Researcher: An arginine on a loop of this target, a WYL domain-containing protein from Eubacteriales, meets two aspartates of our antibody Fv.

The target sequence is: MVNYFLKASLERNQPITIIYMKDDEITERNIKVFEINNGNVKAFCFLRNQNRIFKIKNILSASFSQNGYKIAK

The starting design is: VH: QVQLQQPGTDLVKPGASVKLSCKASGYTYTFYNYHWVKQRPGQGLEWIGNIFPLLGYFNQNEKFKNKATLTVDKSSSTAYMHLSSLTSEDSAVYYCAIDQVEHFYWGQGTTLTVSS VL: DIVMTQSQKFMSTSVGDRVSVTCKASQNIDDDLAWYQQKPGQSPKALIYSASKRASGVPDRFTGSGSGTDFTLTISDVQSEDLTEYFCEQSYSTPHTFGGGTKLEIK

Structure prediction before any mutation:
């Protein structure tokens, strides 16, 4: 299930929402995937406004985000 | 490897506007997330904002909301920052940078001097 | 805005020494911290990202540590080319913010 959304985000230029675990903390991240390689995901993270690497094993769930995700100005 | 080309210097008068450029070359991605950073002597570095035209996304430091406007020409892979109503406080080195992963790759910067 | 503080603007050291540059965040930023080196007349170059990961091509004498609010860049076996300026940057939230810089100088 998670792998489907990662691949869909990569191929469709579409944001997805993941629940991500890092150092025993769970966060919700809206991301756009650019690369999937050997258990890692390179994606733009809207929360951090920067590209990040996510470990697939730490992605607890994934779903599609609202299209055209933007920060209000 | 990616290269970011910025003009080295620009000299402008108070009250004028300027459009700073940042041309990306040698980069293989079809999308660029361009960031702009201001560096004044003794004032350190200030993040101005970013533009990511592939996602229709931009974000800007509130401090620069009415000062800087960010645009991109995708066909030439060139990012622009328009600075308006220039004062001596706008004299600085302006860097463009691209978001690699968890850090920036920086252009060489444009030294802007606002003087009469 | 998250304030990044580098309390020492200047530090004196010698070639071969071990020196530590510190950076303190005004709130928790997890490990969303990068270290940059800037030589005079040059643009910043990334050294460390994610608080402790070396950027490509960075010598292993540069190490980063810390999380939360207190971060350290350690340079072991200081070389003459390391006698320049270092900035931290947080990317936890916008606006992204930088420390004021620390310049390493010869004793």
């Amino acid at each position: 299930m998670v792998n489907y959304f990662l691949k869909a985000s990569l191929e469709r230029n579409q944001p997805i929402t993941i629940i991500y675990m890092k150092d025993d903390e769970i966060t919700e991240r809206n991301i756009k995937v650019f690369e999937i390689n050997n258990g890692n995901v390179k994606a733009f993270c809207f929360l951090r406004n920067q590209n990040r690497i996510f470990k697939i094993k730490n992605i607890l769930s994934a779903s599609f985000s609202q299209n055209g995700y933007k920060i209000a100005k | 490897q990616v290269q970011l080309q910025q003009p080295g210097t620009d000299l402008v008068k108070p009250g004028a506007s300027v459009k700073l450029s940042c041309k990306a070359s040698g980069y293989t991605y079809t999308f660029y997330n361009y960031h702009w950073v201001k560096q004044r002597p003794g004032q350190g570095l200030e993040w101005i904002g970013n533009i990511f035209p592939l996602l229709g996304y931009f974000n800007q430091n509130e401090k620069f909301k009415n000062k800087a406007t960010l645009t991109v020409d995708k066909s030439s892979s060139t990012a622009y920052m328009h600075l308006s109503s220039l004062t001596s406080e706008d004299s600085a080195v302006y860097y463009c940078a691209i978001d690699q992963v968890e850090h920036f790759y920086w252009g060489q910067g444009t030294t802007l001097t606002v003087s009469s | 805005d998250i304030v990044m503080t580098q309390s020492q603007k200047f530090m004196s050291t010698s070639v071969g020494d071990r020196v530590s540059v510190t950076c303190k965040a005004s709130q928790n930023i997890d490990d969303d911290l990068a270290w940059y080196q800037q030589k005079p007349g040059q643009s910043p170059k990334a050294l460390i990202y994610s608080a402790s990961k070396r950027a490509s091509g960075v010598p292993d004498r540069f190490t980063g540590s810390g999380s939360g609010t207190d971060f350290t860049l350690t340079i072991s076996d200081v070389q003459s080319e390391d006698l320049t300026e270092y900035f931290c940057e947080q990317s936890y939230s916008t606006p992204h913010t930088f420390g004021g810089g620390t310049k390493l100088e010869i004793k």

Modeller: All structures and binding effects here come from prediction, not laboratory measurement. That arginine is Arg48, paired with L:Asp30 and L:Asp32. H: and L: mark the heavy and light chains, each numbered sequentially, and unprefixed residues are the target's.

Researcher: H:Asp99 lies against Gln50 and hydrogen-bonds to Asn51, which H:Gln100 grazes. Would swapping H:aspartate 99 to asparagine and H:glutamine 100 to isoleucine be an upgrade?

Modeller: No, a predicted downgrade. No reliable pose emerges, so contacts cannot explain it.

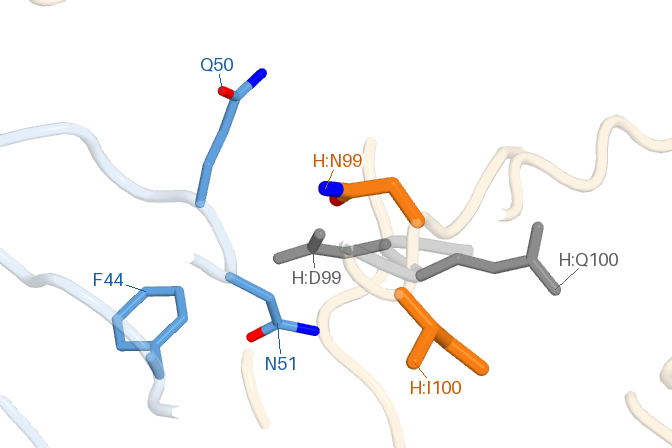
H:aspartate 99 to asparagine and H:glutamine 100 to isoleucine near Gln50 and Asn51, with old side chains gray, new ones orange and target residues blue. Throughout, dashed lines are the polar contacts of just the one model drawn; the description keeps to bonds found in a majority of the models.

Researcher: H:Tyr29 has no steady contact, while H:Asn50 hydrogen-bonds to Asn49. Is a variant with H:tyrosine 29 to phenylalanine and H:asparagine 50 to arginine stronger?

Modeller: No, it is predicted to be much weaker, with uncertain placement. Arginine may be too long for that close polar contact.

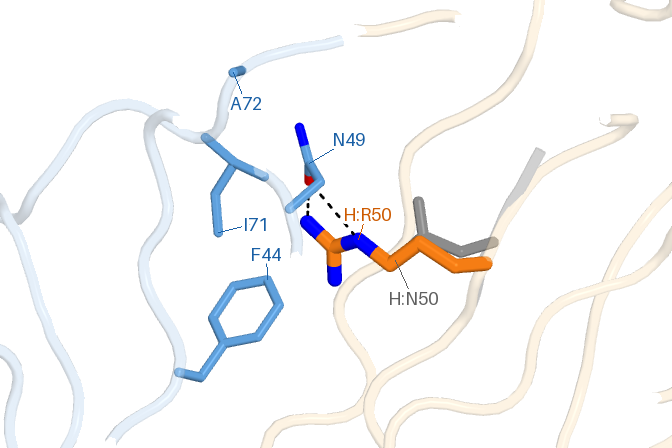
H:asparagine 50 to arginine, near Phe44 and Asn49.

Researcher: H:Leu55 rests on Lys32, Phe44 and Phe46, and L:Ser91 hydrogen-bonds to Gln50 and Arg52. Is complex formation favoured by H:leucine 55 to tyrosine and L:serine 91 to valine, plus H:aspartate 99 to serine beside Asn51?

Modeller: Strongly disfavoured in the prediction, with no dependable pose. Valine lacks serine's hydroxyl, but any of the three could be responsible.

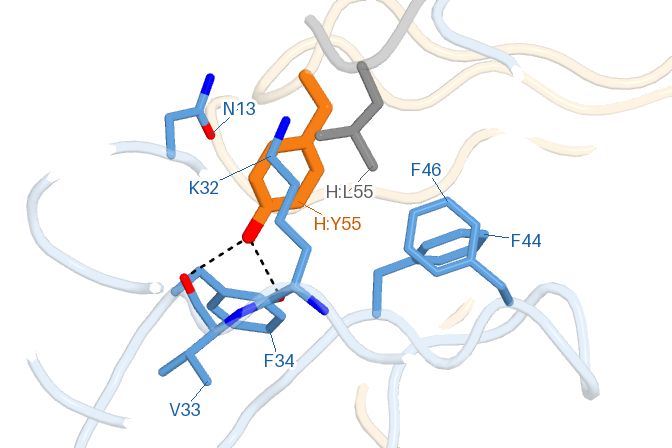
H:leucine 55 to tyrosine, near Lys32, Phe44 and Phe46.

Researcher: H:Asn59 brushes Asn49, and H:His103 brushes Gln50. Would H:asparagine 59 to aspartate, H:histidine 103 to asparagine and, beside Asn51, H:aspartate 99 to tyrosine be an upgrade?

Modeller: No, a computed downgrade, again without a trustworthy pose. Replacing H:Asp99 recurs in these losses, suggesting it matters, though it never changes alone.

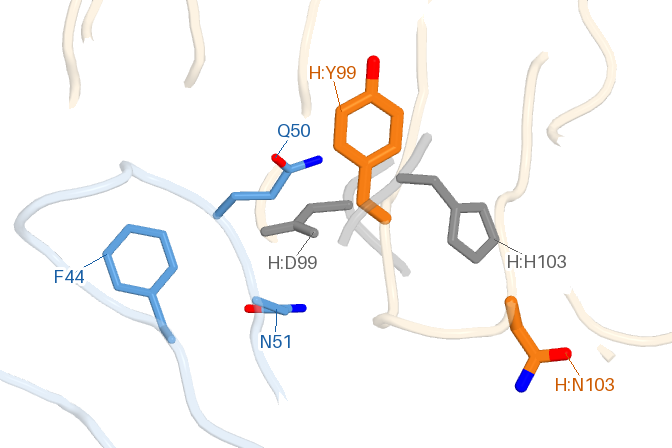
H:aspartate 99 to tyrosine and H:histidine 103 to asparagine, near Gln50 and Asn51.

Researcher: H:Leu54 leans on Asn13. Does H:leucine 54 to glycine make a stronger binder?

Modeller: Yes, stronger by prediction, and it becomes the current lead. The glycine backbone hydrogen-bonds to Asn13, perhaps because removing the leucine allows a closer approach. H:Tyr29 settles on Phe34, and H:Val101 trades Lys42 for Asn51.

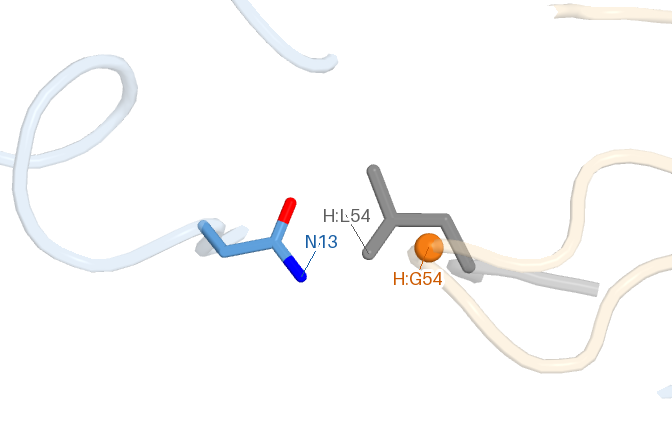
H:leucine 54 to glycine, beside Asn13.

Researcher: H:His35 skims Asn49, and L:Ser91 bonds to Gln50 and Arg52. Is the complex favoured by H:histidine 35 to threonine with L:serine 91 to aspartate?

Modeller: Disfavoured, the prediction says. Aspartate gains a salt bridge to Arg52 but drops the Gln50 bond, while threonine makes no steady contact and H:Tyr29 leaves Phe34 and Lys42. The new charge pair apparently cannot offset those losses.

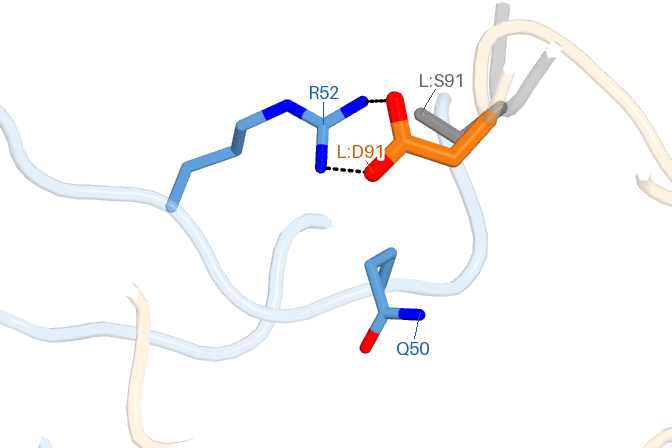
L:serine 91 to aspartate, near Gln50 and Arg52.

Researcher: H:Phe52 sits on Phe44. Suppose we swap H:phenylalanine 52 to proline. An upgrade?

Modeller: No, a modelled downgrade. Proline still touches Phe44, joined by H:Pro53, but H:Tyr57 loses that ring and H:Tyr29 its Lys42 hydrogen bond. The aromatic side chain probably helps seat its neighbours.

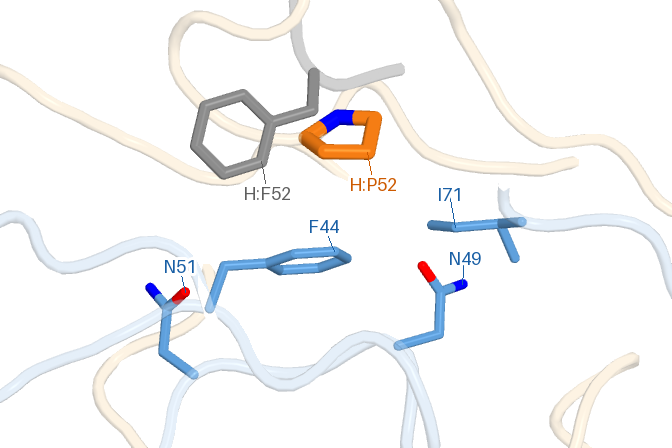
H:phenylalanine 52 to proline, near Phe44.

Researcher: H:Asn50 bonds to Asn49, and L:Ser91 to Gln50 and Arg52. Do H:asparagine 50 to tyrosine and L:serine 91 to arginine give a stronger binder?

Modeller: No, a far weaker one is predicted, with no convincing pose. Both add bulk at close polar contacts, and arginine would face the positive Arg52, so either could hurt.

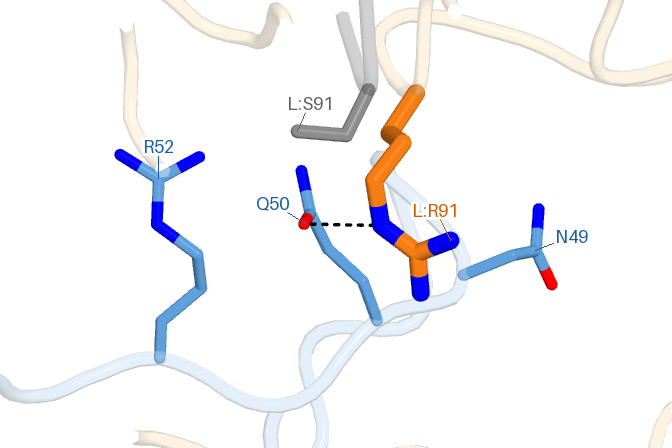
L:serine 91 to arginine, near Gln50 and Arg52.

Researcher: H:Tyr29 contacts Phe34 and Lys42, H:Leu55 touches Lys32, and H:Phe104 grazes Gln50. Is association favoured by H:tyrosine 29 to glutamate, H:leucine 55 to phenylalanine and H:phenylalanine 104 to tryptophan?

Modeller: It is predicted to be disfavoured. Phenylalanine adds Asn13, Pro15 and Phe46, and tryptophan rests on Gln50. However, glutamate finds no steady partner and H:Asp99 loses an Asn51 hydrogen bond, which may outweigh the added packing.

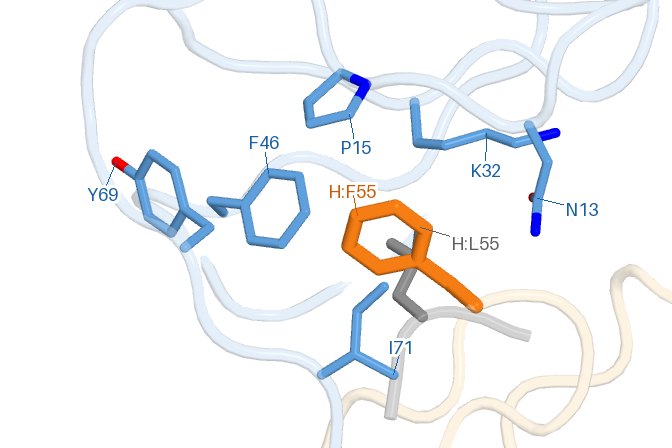
H:leucine 55 to phenylalanine, near Asn13, Pro15, Lys32 and Phe46.

Researcher: H:His35 skims Asn49, H:Gly56 skims Ile71, and L:Tyr92 lies against Arg48, bonding through its backbone. Would H:histidine 35 to tyrosine, H:glycine 56 to glutamate and L:tyrosine 92 to histidine be an upgrade?

Modeller: Yes, a predicted upgrade, and all three enter the current lead. H:Tyr35 hydrogen-bonds to the Asn49 backbone, L:His92 keeps the Arg48 contacts, and H:Glu56 has no steady partner. Tyrosine's longer reach is a plausible cause, though this round cannot isolate it.

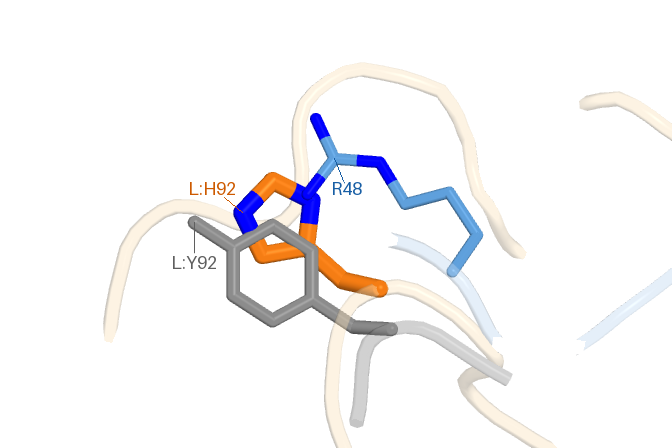
L:tyrosine 92 to histidine, beside Arg48.

Researcher: H:Tyr35 holds Asn49, L:Asp30 pairs with Arg48 near the like-charged Glu25, and L:Ser91 bonds to Gln50 and Arg52. Is the variant with H:tyrosine 35 to histidine, L:aspartate 30 to tryptophan and L:serine 91 to arginine stronger?

Modeller: No, much weaker in the prediction. Histidine only grazes Asn49, tryptophan has no steady contact, and arginine makes just a backbone bond to Gln50. Losing polar contacts at three positions probably adds up.

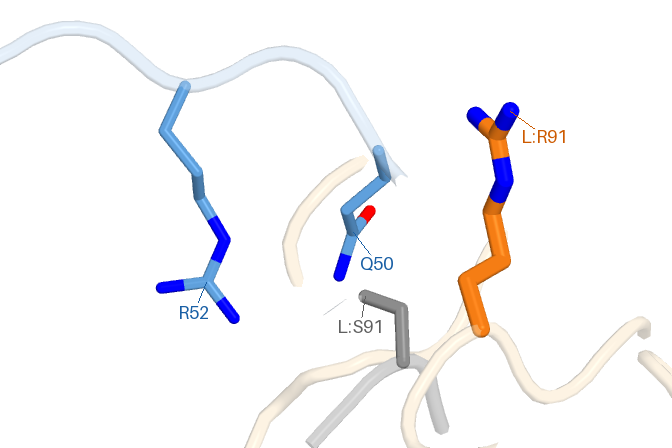
L:serine 91 to arginine, near Gln50 and Arg52.

Researcher: H:Phe31 rests on Phe34, and H:Pro53 has no steady partner. Is the complex favoured by H:phenylalanine 31 to glycine with H:proline 53 to alanine?

Modeller: Favoured, as modelled, so both join the current lead. Glycine's backbone bonds to Asn51, while alanine stays out of contact. H:Asn33 reaches Phe44 and H:Phe52 reaches Lys32, though H:Glu102 loses backbone bonds. The smaller residues may let the loops reseat.

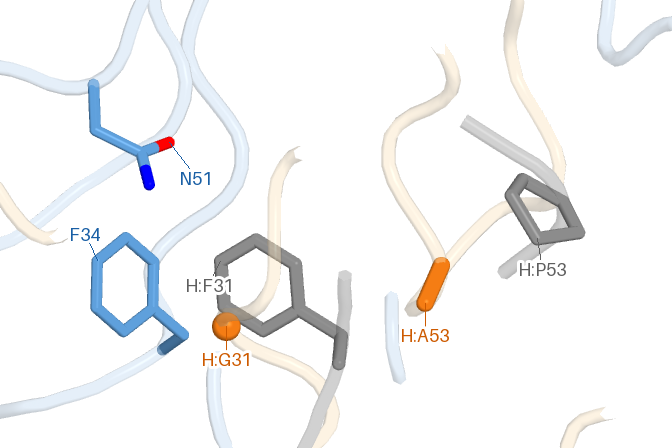
H:phenylalanine 31 to glycine and H:proline 53 to alanine, with Phe34 and Asn51.

Researcher: H:Gly54 bonds to Asn13, H:Asn59 brushes Asn49, and H:Val101 touches Asn51, Arg52 and Ile53. Would H:glycine 54 to proline, H:asparagine 59 to histidine and H:valine 101 to isoleucine be an upgrade?

Modeller: Yes, a computed upgrade, and all three carry forward. Proline keeps the Asn13 backbone bond, histidine still only brushes Asn49, and isoleucine also reaches Lys42. H:Thr30 bonds to the Phe34 backbone, and H:Glu102 regains its Asn51 bond. A stiffer loop and fuller packing could both contribute.

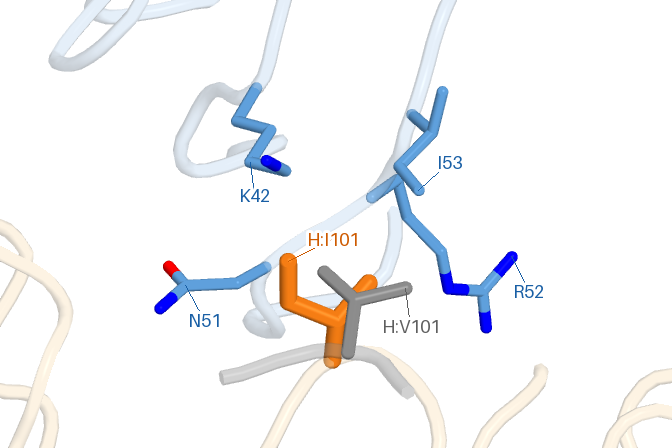
H:valine 101 to isoleucine, among Lys42, Asn51, Arg52 and Ile53.

Researcher: H:Thr30 holds the Phe34 backbone, H:Leu55 touches Asn13, Lys32 and Phe46, and L:Ser91 bonds to Gln50 and Arg52. Do H:threonine 30 to proline, H:leucine 55 to phenylalanine and L:serine 91 to glutamate strengthen binding?

Modeller: No, predicted binding is far weaker. Proline touches Phe34 without the hydrogen bond, phenylalanine trades Lys32 for Pro15 and Tyr69, and glutamate keeps Gln50 but bonds to Arg52 only through its backbone. H:Glu102 loses Asn51 and Arg52, so disruption of that polar network seems likely to contribute.

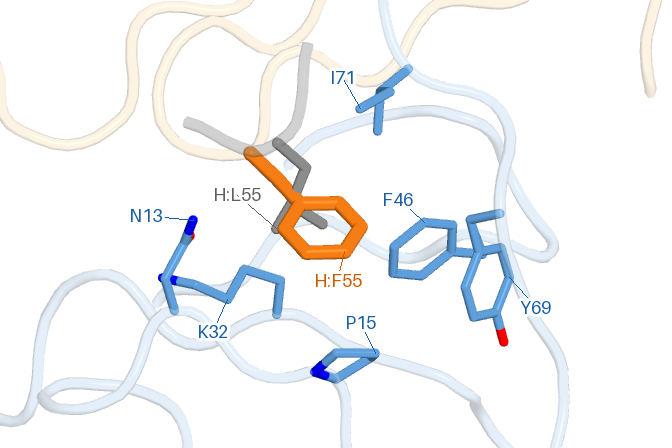
H:leucine 55 to phenylalanine, near Pro15, Lys32, Phe46 and Tyr69.

Researcher: H:Asn33 lies against Phe44. Is complex formation favoured by H:asparagine 33 to tyrosine?

Modeller: Strongly disfavoured in the prediction. Tyrosine keeps Phe44, adds Asn49, Gln50 and Asn51, and bonds to the Asn49 backbone. Yet H:Tyr29 loses Lys42, and H:Thr30 and H:Gly31 lose their hydrogen bonds. The ring probably pushes its own loop out of position.

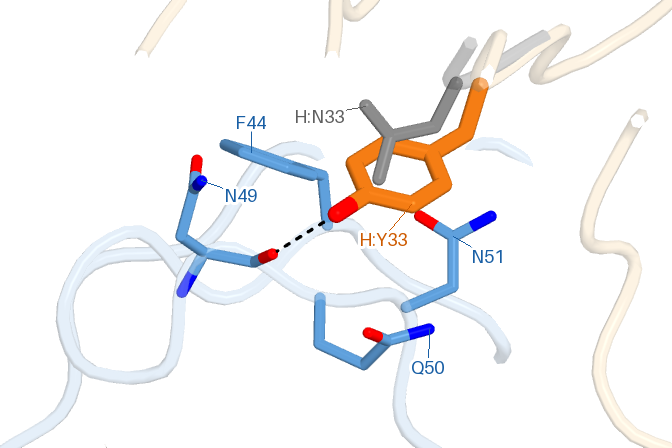
H:asparagine 33 to tyrosine, among Phe44, Asn49, Gln50 and Asn51.

Researcher: H:Tyr29 touches Phe34 and Lys42, H:Tyr57 covers Phe44, Phe46 and Lys70, and L:Asp31 pairs with Lys22. Would H:tyrosine 29 to phenylalanine, H:tyrosine 57 to histidine and L:aspartate 31 to glutamine be an upgrade?

Modeller: No, a predicted downgrade. Phenylalanine loses Lys42, histidine loses Lys70, and neutral glutamine only grazes Lys22. Each gives up a lysine contact, so the cost may be shared.

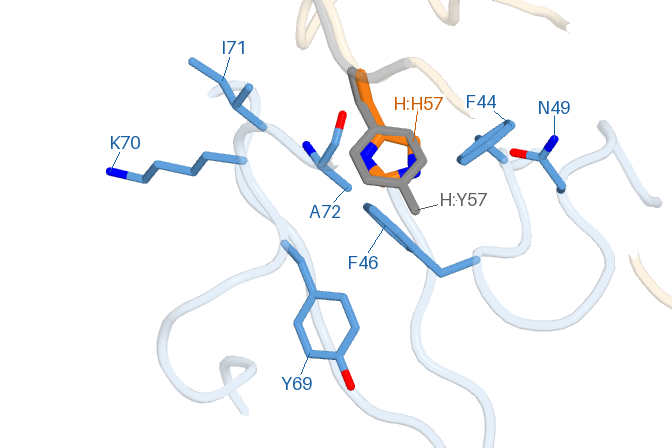
H:tyrosine 57 to histidine, near Phe44, Phe46 and Lys70.

Researcher: Which design comes out best?

Modeller: The current lead from the round introducing H:Pro54, H:His59 and H:Ile101. It is predicted to bind far better than the start, with a confidently modelled interface.

Its sequence is: VH: QVQLQQPGTDLVKPGASVKLSCKASGYTYTGYNYYWVKQRPGQGLEWIGNIFAPLEYFHQNEKFKNKATLTVDKSSSTAYMHLSSLTSEDSAVYYCAIDQIEHFYWGQGTTLTVSS VL: DIVMTQSQKFMSTSVGDRVSVTCKASQNIDDDLAWYQQKPGQSPKALIYSASKRASGVPDRFTGSGSGTDFTLTISDVQSEDLTEYFCEQSHSTPHTFGGGTKLEIK

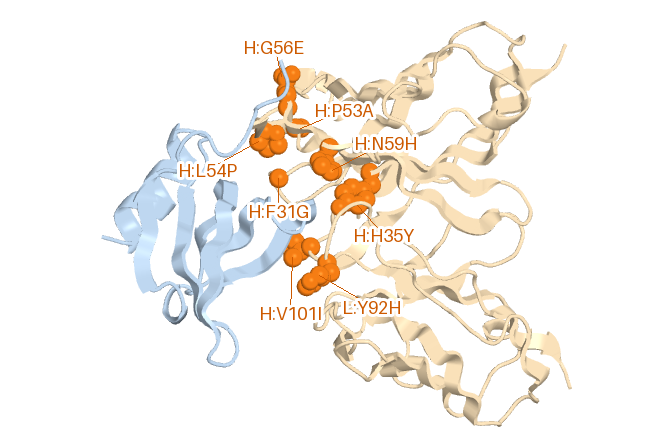
The final complex, with the target pale blue, the binder pale orange and side chains differing from the start as orange spheres.

Researcher: What does this target want from a binder?

Modeller: The predictions favour acidic residues at L:30, L:31 and L:32, facing Arg48, Lys22 and Arg52. Around Asn49, Gln50 and Asn51, they favour compact polar groups at H:Asn50, H:Asp99 and L:Ser91, with H:Tyr35 reaching the target backbone. Phe34, Phe44 and Phe46 suit aromatic partners at H:Tyr29, H:Phe52 and H:Tyr57, supported by H:Leu55, while H:Ile101 packs between Lys42 and Ile53. Small residues at H:31 and H:54 appear to permit close backbone bonds.

They discourage tyrosine at H:33 and proline at H:52. Less certainly, since other substitutions came along, they discourage aromatics at H:55, bulk at H:50, and replacing H:Asp99 or L:Ser91. Extra contacts tend not to pay when they displace neighbouring hydrogen bonds.